# Reviewing a minibinder against the C-terminal helix and neighbouring loop of a DUF86 protein

A phenylalanine in a loop, flanked by a tyrosine and an arginine, gives this site its character: an aromatic surface beside a positive charge. The target is a DUF86 domain-containing protein from the Patescibacteria group. The binder is a 94-residue minibinder whose N-terminal loop and first two helices face the target.

Target sequence: MQVQQKERPALQSILFSLNEVIAALSALAEINKLHAEIREMNSVQRENLVLRAETVVTLVGATRDYFCIRIANLFDKRKDIHSLKKYFRGDAIDKLEKHAITVAAIKARHNNIAHMGKIYTKWPEIDDILAATDLKELLEGIRLGILINR

Starting design: SLGSGIVEQLPLSGKEKILATLEALKRYLESEDTDLGEEIIILIELIIKYMREEGIDPDELIKILDEVIERGTKDIDFLKELAKKVEEVIKRVR

Predicted complex (target, then binder):
């Protein structure tokens, strides 16, 4: 009984985190496409954009960073953080943790947050993130499994 | 302790995925828990996506989604009405 009451906030937190990662991946695909289109525009076309070109560039980087931070948080080992492996296990979760994009995101978050003013660790490349269809499938499958098993 | 949940990599495809997700949606709607609104919306959106992938008409699920967005998920009798509609969709898909 007490365990079930504690599980509700954790489950909701994990589902929100998964939703945010998946939403960020979709948003990154959309804004990266817009960025690619802008690179083909002349100066007059760029002046007519609803969003200025420099805003789109900033949004691409910010969205990539947000995705990486959120995916790294799913595997955060800190005691007071709701993370995926504290509450769930399975082959898909292990594959997600070991995925090259996840590993790179964890390393970049650690180095860029923990070592500010030191050597910058490059975030995973946007093209690599967007090409990783197996990563998207893992994320969506884990979310579905959690929802269905409730 | 709380991590006893197992997320298995189930080979759900096509119609099986639609039915499993519809059954989950029905359980959430019947739960009498009024704090599951976000989960209900996610489930409906997933079902619509899976139906489109399989060429199955998602119109009834789109209507249910519109009702949930408009009325929210705090009225248990409303949620039970929706569960009946979901059950009819399940029967049609089977």
């Amino acid at each position: 009984m007490q365990v079930q009451q504690k599980e509700r906030p954790a489950l909701q937190s994990i589902l929100f985190s998964l939703n945010e990662v998946i939403a960020a991946l979709s948003a990154l695909a959309e804004i990266n496409k817009l960025h690619a289109e802008i690179r083909e525009m002349n100066s007059v076309q760029r002046e007519n954009l609803v969003l200025r070109a420099e805003t789109v560039v900033t949004l691409v980087g910010a969205t990539r960073d947000y995705f990486c931070i959120r995916i790294a948080n799913l595997f955060d080992k800190r005691k007071d953080i709701h993370s995926l492996k504290k509450y769930f296990r399975g082959d898909a979760i292990d594959k997600l943790e070991k995925h090259a994009i996840t590993v790179a995101a964890i390393k970049a978050r650690h180095n860029n947050i923990a070592h500010m003013g030191k050597i910058y660790t490059k975030w995973p490349e946007i093209d690599d993130i967007l090409a990783a269809t197996d990563l998207k499938e893992l994320l969506e499958g884990i979310r579905l499994g959690i929802l269905i098993n409730r | 302790s709380l991590g006893s949940g197992i997320v298995e990599q189930l080979p759900l495809s096509g119609k099986e995925k639609i039915l499993a997700t519809l059954e989950a949606l029905k359980r959430y709607l019947e739960s009498e828990d009024t704090d599951l609104g976000e989960e209900i919306i996610i489930l409906i959106e997933l079902i619509i996506k899976y139906m489109r992938e399989e060429g199955i008409d998602p119109d009834e699920l789109i209507k249910i989604l519109d009702e949930v967005i408009e009325r929210g998920t705090k009225d248990i009798d409303f949620l039970k009405e929706l569960a009946k509609k979901v059950e009819e969709v399940i029967k049609r898909v089977r």

The phenylalanine is Phe88, between Tyr87 and Arg89. Next to this loop runs the target's C-terminal helix, which offers the greasy Leu144, Leu147 and Ile148 as well as the acidic Glu137 and Glu140. In the starting model, the binder's loop lay along Tyr87 to Arg89, while its helices covered the C-terminal helix.

All structures and outcomes here are computed: each effect comes from a model's scoring of a predicted interface, and no experiment has confirmed any of them.

## The binder's helices over Leu147 and Ile148

The first mutant was A20V + L43G. Once these replacements were made, the interaction with the target was predicted to be heavily undermined, so the starting design remained the incumbent. In the incumbent, Ala20 on helix 1 only grazed the target's Ile148, whereas Leu43 on helix 2 rested against Leu147. The mutant had no reliable predicted placement, so its new contacts could not be read. Glycine has no side chain with which to cover Leu147, a plausible part of the loss, but the two replacements were not separated.

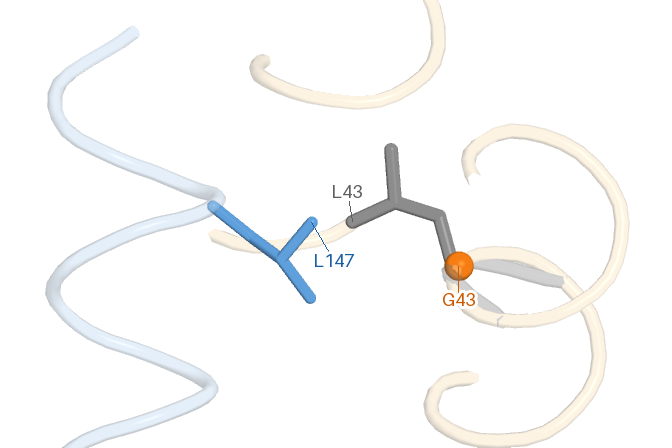
L43G, with the variant laid onto the earlier design's pose: old side chain gray, new one orange, and the target's Leu147 blue. In every panel, a dashed line is a polar contact in that particular model; some don't hold up in repeat predictions, and the text doesn't count them.

## The N-terminal loop beside Tyr87 to Ala92

The next mutant, V7W + Q9I, changed two loop positions. With both in place, the target was predicted to be engaged about as well as by the incumbent, which was kept. Val7 had touched Phe88, Ile93 and Ile142; Trp7 kept Phe88 and the backbone hydrogen bonding but lost both isoleucines. Gln9 had only brushed Ala92, while Ile9 lay on Phe88 and gained a backbone hydrogen bond with Arg89. The binder also shifted, so the even result probably reflects gains and losses that offset each other.

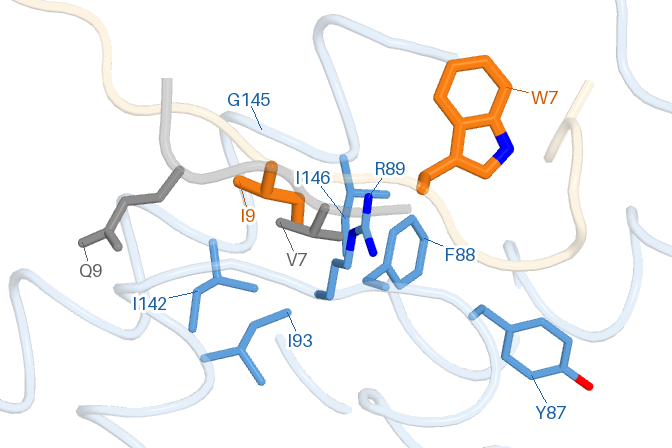
V7W and Q9I, with the old binder laid onto the new pose, near the target's Tyr87, Phe88, Arg89, Ile93, Ile142, Gly145 and Ile146.

Q9I was then made alone. With this replacement, the association of the binder with the target was predicted to improve, and the mutant became the incumbent. In place of glutamine's slight touch on Ala92, Ile9 settled against Ala92, Leu138 and Gly141. A nonpolar side chain probably suits this largely nonpolar patch better than a polar amide does. Compared with the previous mutant, this suggests that V7W had cancelled the benefit of Ile9.

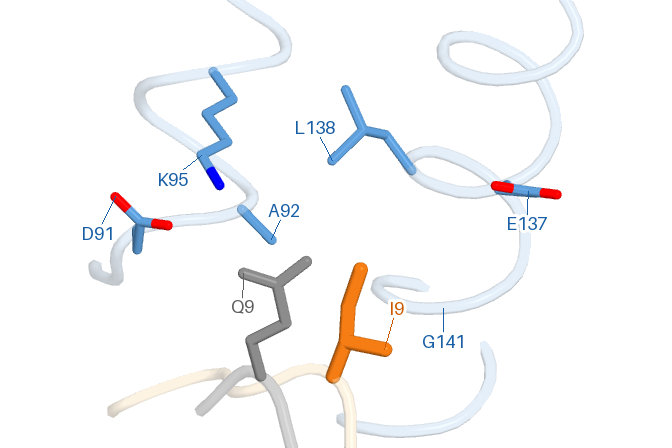
Q9I, shown with the target's Asp91, Ala92, Lys95, Glu137, Leu138 and Gly141.

The following mutant combined I6V in the loop with G37A and L46G on helix 2. Once the three were made, the interaction was predicted to be strengthened, and all three were carried forward. Ile6 had only skimmed Arg89 and Asn149; Val6 sat against Tyr87, Phe88 and Arg89. Position 37 had no steady contact with the target before or after, and Leu46's light touches on Arg143, Leu144 and Leu147 shrank to one on Leu144. The loop moved as well: Gly5 lost its backbone hydrogen bonds to Tyr87 and Arg89, while Val7 gained one with Tyr87. The fuller contact at Val6 may have helped, but the gain belongs to the set.

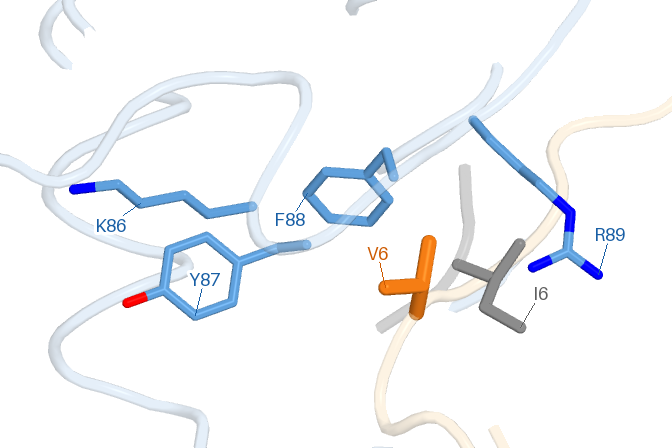
I6V, with the old binder laid onto the new pose, beside the target's Lys86, Tyr87, Phe88 and Arg89.

## Between Ile148 and the loop

A24G + L43Y returned to the two helices. With these replacements, the target was predicted to be engaged far worse than by the incumbent, which stayed in place. Ala24 on helix 1 had rested on Ile148, and Leu43 on Leu147. No dependable placement was predicted for the mutant, so neither new residue could be assigned a contact. Glycine removes a small nonpolar surface and tyrosine adds bulk and a hydroxyl group; either could have contributed.

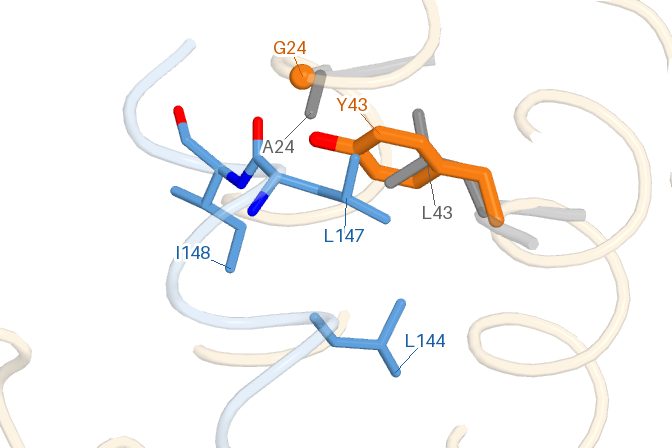
L43Y and A24G, with the target's Leu144, Leu147 and Ile148.

V6I + I9K went back to the loop. With both made, the association was predicted to deteriorate severely, and the incumbent was retained. Val6 went from contacts with Tyr87, Phe88 and Arg89 to Ile6 merely skimming Arg89. Ile9 had lain against Phe88, Gly145 and Ile146 and shared a backbone hydrogen bond with Arg89; Lys9 kept only a faint touch on Asn149. Val7 also lost its contact with Phe88 and its backbone hydrogen bonds. Placing a charged side chain where a nonpolar one had been buried against the target is a likely contributor, though V6I was never tested apart from it.

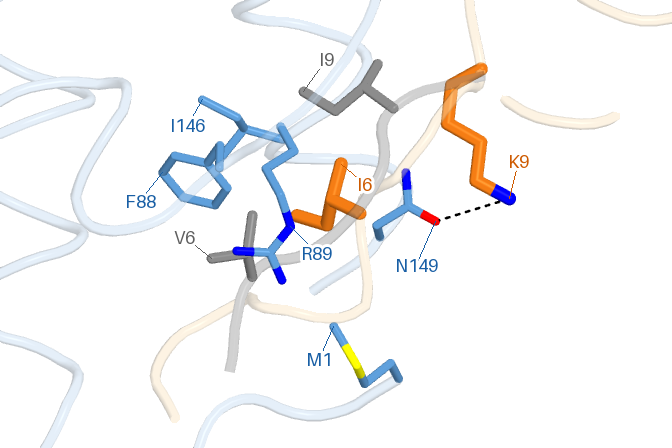
I9K and V6I, with the old binder laid onto the new pose, near the target's Met1, Phe88, Arg89, Ile146 and Asn149.

A24Y changed helix 1 alone. Once it was made, the interaction was predicted to be severely undermined, so Ala24 was kept. The small alanine had sat directly on Ile148, and the mutant's placement was too uncertain to show what Tyr24 did instead. The most likely reason is size: a large ring had to fit where a methyl group had been in contact.

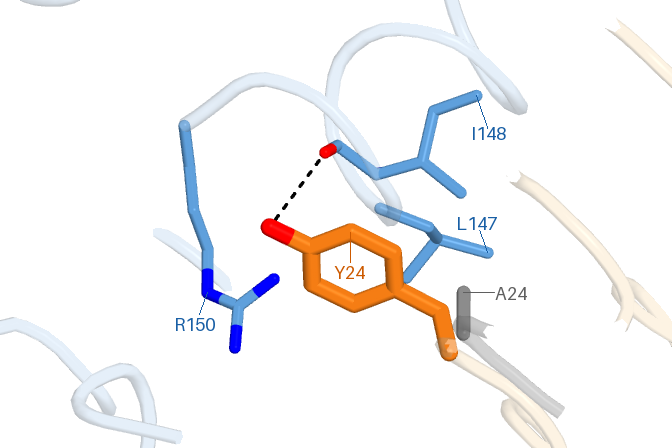
A24Y, with the target's Leu147, Ile148 and Arg150.

## The acidic patch at Asp91 and Glu137

P11K + E53R placed positive charges at the end of the loop and on helix 2. With both in place, the target was predicted to be engaged better than by the incumbent, and the mutant took over that role. Pro11 had made no steady contact, whereas Lys11 lay against Asp91. Glu53 had sat near the target's Glu137, like charge facing like; Arg53 formed a salt bridge with it. Opposite charges at both places offer a sensible explanation, but the replacements came together and the pose shifted. Gly5 gained a backbone hydrogen bond to Asn149, and Val6 gained one with Arg89 while giving up its packing on Tyr87 and Arg89.

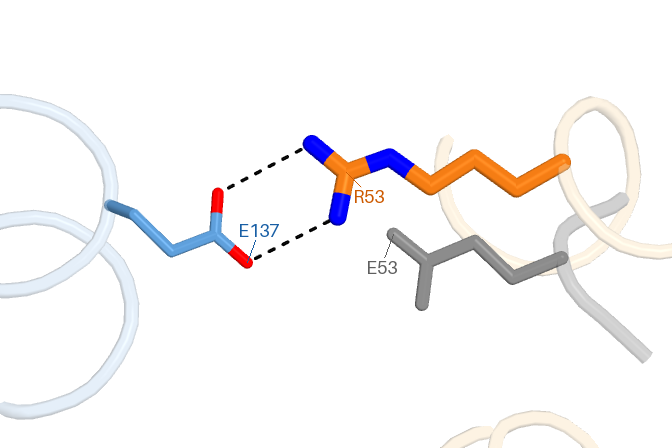
E53R, facing the target's Glu137.

## Arg27 and the buried part of the loop

R27M tested helix 1 at the end of the target's helix. With this replacement, the association was predicted to weaken, and Arg27 was kept. Its side chain had hydrogen-bonded to the backbone of Ile148; Met27 only grazed Met1. Methionine cannot replace that polar interaction, which probably accounts for much of the loss. The loop also rearranged, with Val7 leaving Ile148 and Asn149 for Gly90 and Asp91.

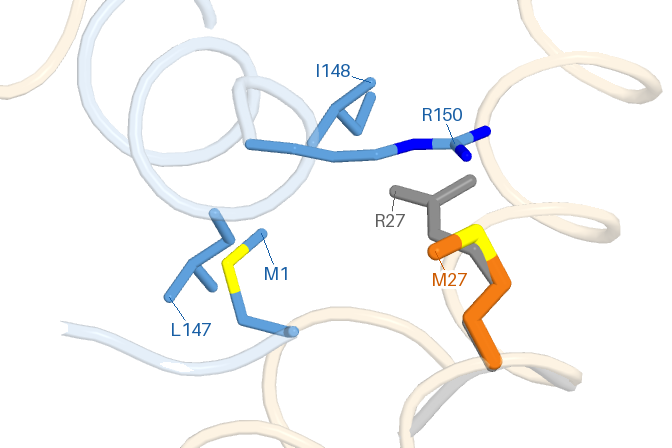
R27M, with the target's Met1, Leu147, Ile148 and Arg150.

V6G + L10M + L43F altered two loop positions and one on helix 2. Once they were made, the interaction was predicted to be drastically undermined, and none was carried forward. In the incumbent, Val6 touched Phe88, Gly145 and Ile146, Leu10 covered Glu137, Leu138 and Gly141, and Leu43 met Leu147. The mutant had no trustworthy placement from which to read replacements for these contacts. Losing the valine side chain is one plausible cause, but the three effects cannot be divided.

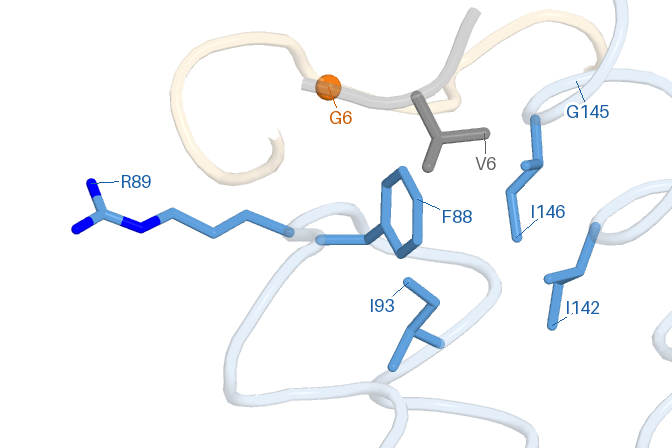
V6G, near the target's Phe88, Arg89, Ile93, Ile142, Gly145 and Ile146.

I9E + R27E brought in two acidic residues. With them in place, the target was predicted to be engaged far worse than by the incumbent, which was kept. Ile9 had rested on Gly141, but Glu9 moved to Ala92. Arg27's hydrogen bond to the backbone of Ile148 vanished, and Glu27 found no steady partner. Gly5 and Val6 also lost backbone hydrogen bonds. Arg27 had already appeared sensitive when changed alone, so its loss probably contributed; the share due to Glu9 is unresolved.

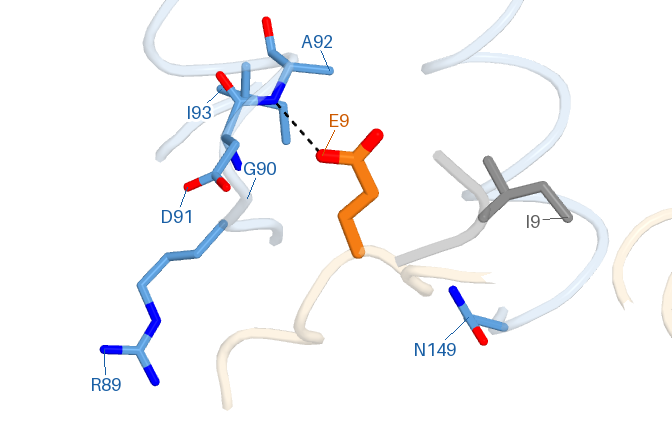
I9E, with the old binder laid onto the new pose, near the target's Arg89, Gly90, Asp91, Ala92, Ile93 and Asn149.

## The start of the loop, near Tyr87 and Arg89

L2F + S4D changed the binder's first few residues. With both, the association was predicted to hold about level, so the incumbent stayed. Leu2 had no steady contact, yet Phe2 reached Glu7, Leu11, Tyr87 and Phe88. Ser4 had grazed Tyr87, Phe88 and Arg89, and Asp4 still only grazed Tyr87 and Arg89. The contacts do not explain why the added aromatic surface brought no clear gain.

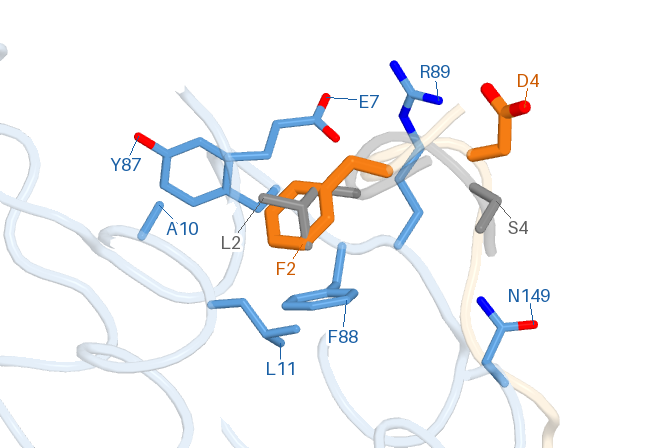
L2F and S4D, with the target's Glu7, Ala10, Leu11, Tyr87, Phe88, Arg89 and Asn149.

S4D was next made alone. Once in place, it left the interaction predicted to be about as strong as before, and Ser4 was retained. The light side-chain touches gave way to a backbone hydrogen bond with Arg89. Because the backbone makes that bond, it says little about any value of the aspartate's charge.

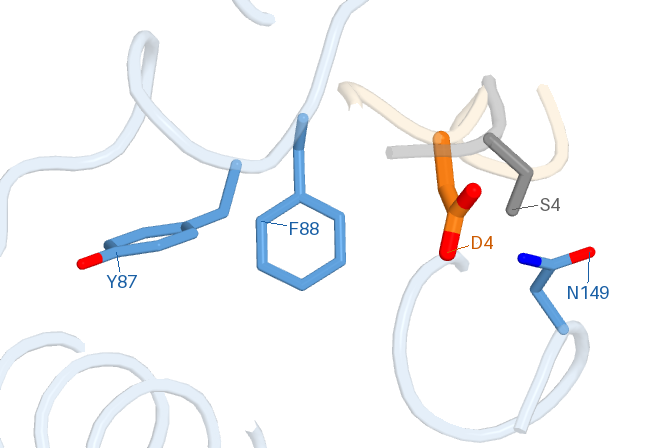
S4D, near the target's Tyr87, Phe88 and Asn149.

L2F + S4D + R92K added a conservative change on helix 4. With all three, the target was predicted to be engaged about as well as by the incumbent, which again stayed. Phe2 covered Glu7, Ala10, Leu11, Tyr87 and Phe88, and Asp4 now formed a salt bridge with Arg89. Position 92 had no steady contact with either residue. Even an apparently favourable charge pair brought no clear gain, and the contacts do not show why.

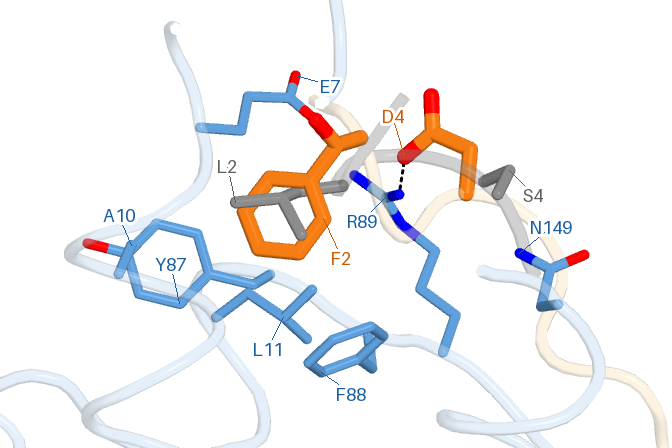
L2F and S4D, with the target's Glu7, Ala10, Leu11, Tyr87, Phe88, Arg89 and Asn149.

L2F was also made alone. With this replacement, the association was predicted to hold roughly steady, and Leu2 was kept. Phe2 lay on Ala10 and Tyr87, and Gly3 gained a backbone hydrogen bond with Tyr87. Phe2's partners varied between mutants, so its contacts may be too loosely defined to matter much.

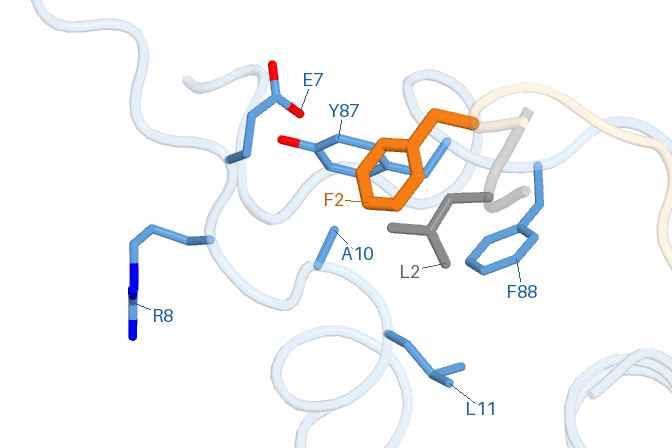
L2F, with the target's Glu7, Arg8, Ala10, Leu11, Tyr87 and Phe88.

## The helix flanks at Asn19 and Leu144

E38T altered helix 2. Once it was made, the interaction was predicted to be preserved at about the incumbent's level, and Glu38 stayed. Glu38 had hydrogen-bonded to Asn19, which Thr38 only skimmed. Gly3 gained a backbone hydrogen bond with Tyr87, which may have offset the loss.

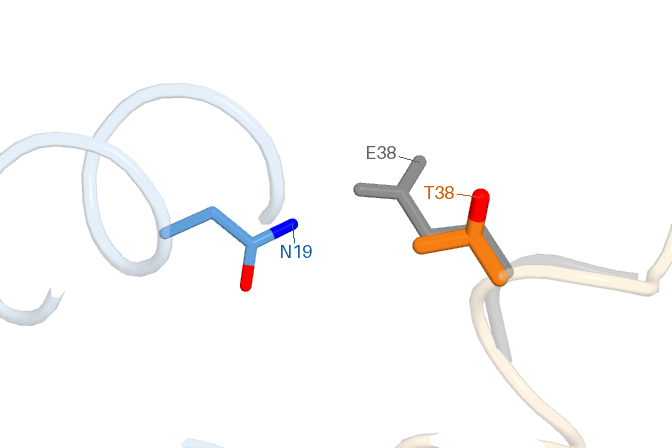
E38T, with the target's Asn19.

S4D + T21L paired the loop with helix 1. With both in place, the target was predicted to be engaged about as well as by the incumbent, and neither was carried forward. Asp4 merely grazed Arg89. Leu21 settled on Leu144 and Ile148, which Thr21 had only brushed, but Tyr50 lost its contact with Leu144. One nonpolar contact may simply have replaced another.

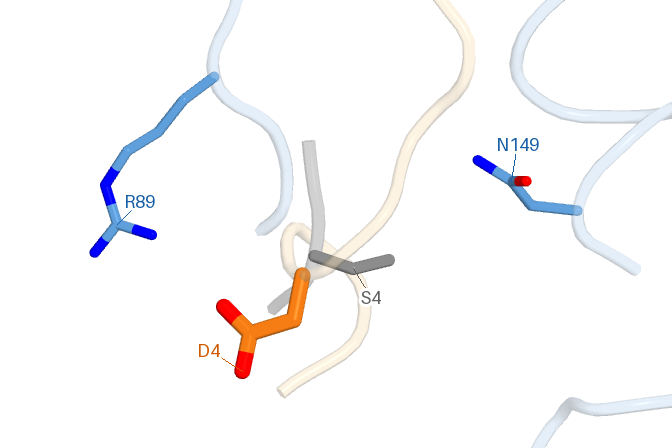
S4D, with the target's Arg89 and Asn149.

The best design overall was therefore the P11K + E53R mutant, which also carried Q9I, I6V, G37A and L46G. It was predicted to be far better than the starting design.

Final design: SLGSGVVEILKLSGKEKILATLEALKRYLESEDTDLAEEIIILIEGIIKYMRREGIDPDELIKILDEVIERGTKDIDFLKELAKKVEEVIKRVR

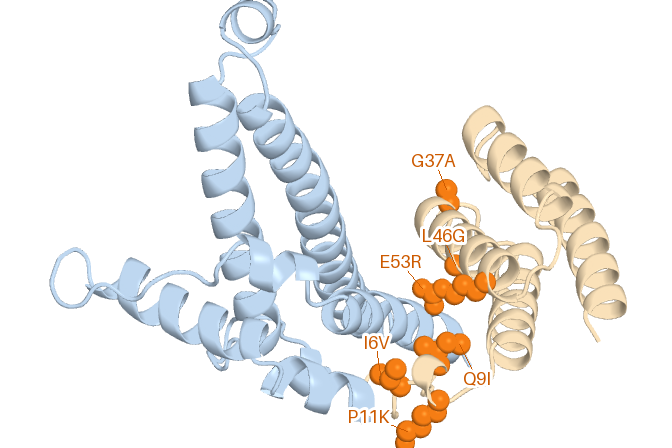
The whole final complex, target pale blue and binder pale orange, with the side chains that differ from the start shown as orange spheres.

## What this target wants from a binder

The predictions favor a nonpolar loop against Phe88 and the C-terminal helix. Isoleucine at position 9 has the clearest support, since it helped when introduced alone; lysine and glutamate there appeared only in mutants that fared far worse, each with a second change. Valine at position 6 fits the same picture, though it was never isolated. Tryptophan at position 7 seemed to cancel the gain from Ile9.

On helix 1, the predictions favor a small residue at position 24, where tyrosine alone was very costly, and Arg27, whose side chain reaches the backbone of Ile148. On helix 2, leucine at position 43 is the cautious choice against Leu147: glycine, tyrosine and phenylalanine all appeared in mutants that fared far worse, but always with other changes.

Near Asp91 and Glu137, positive side chains at positions 11 and 53 are favored as a pair, and a negative charge facing Glu137 is best avoided. Positions 2, 4 and 38 tolerated the replacements tried, so new contacts there should not be assumed to improve predicted binding.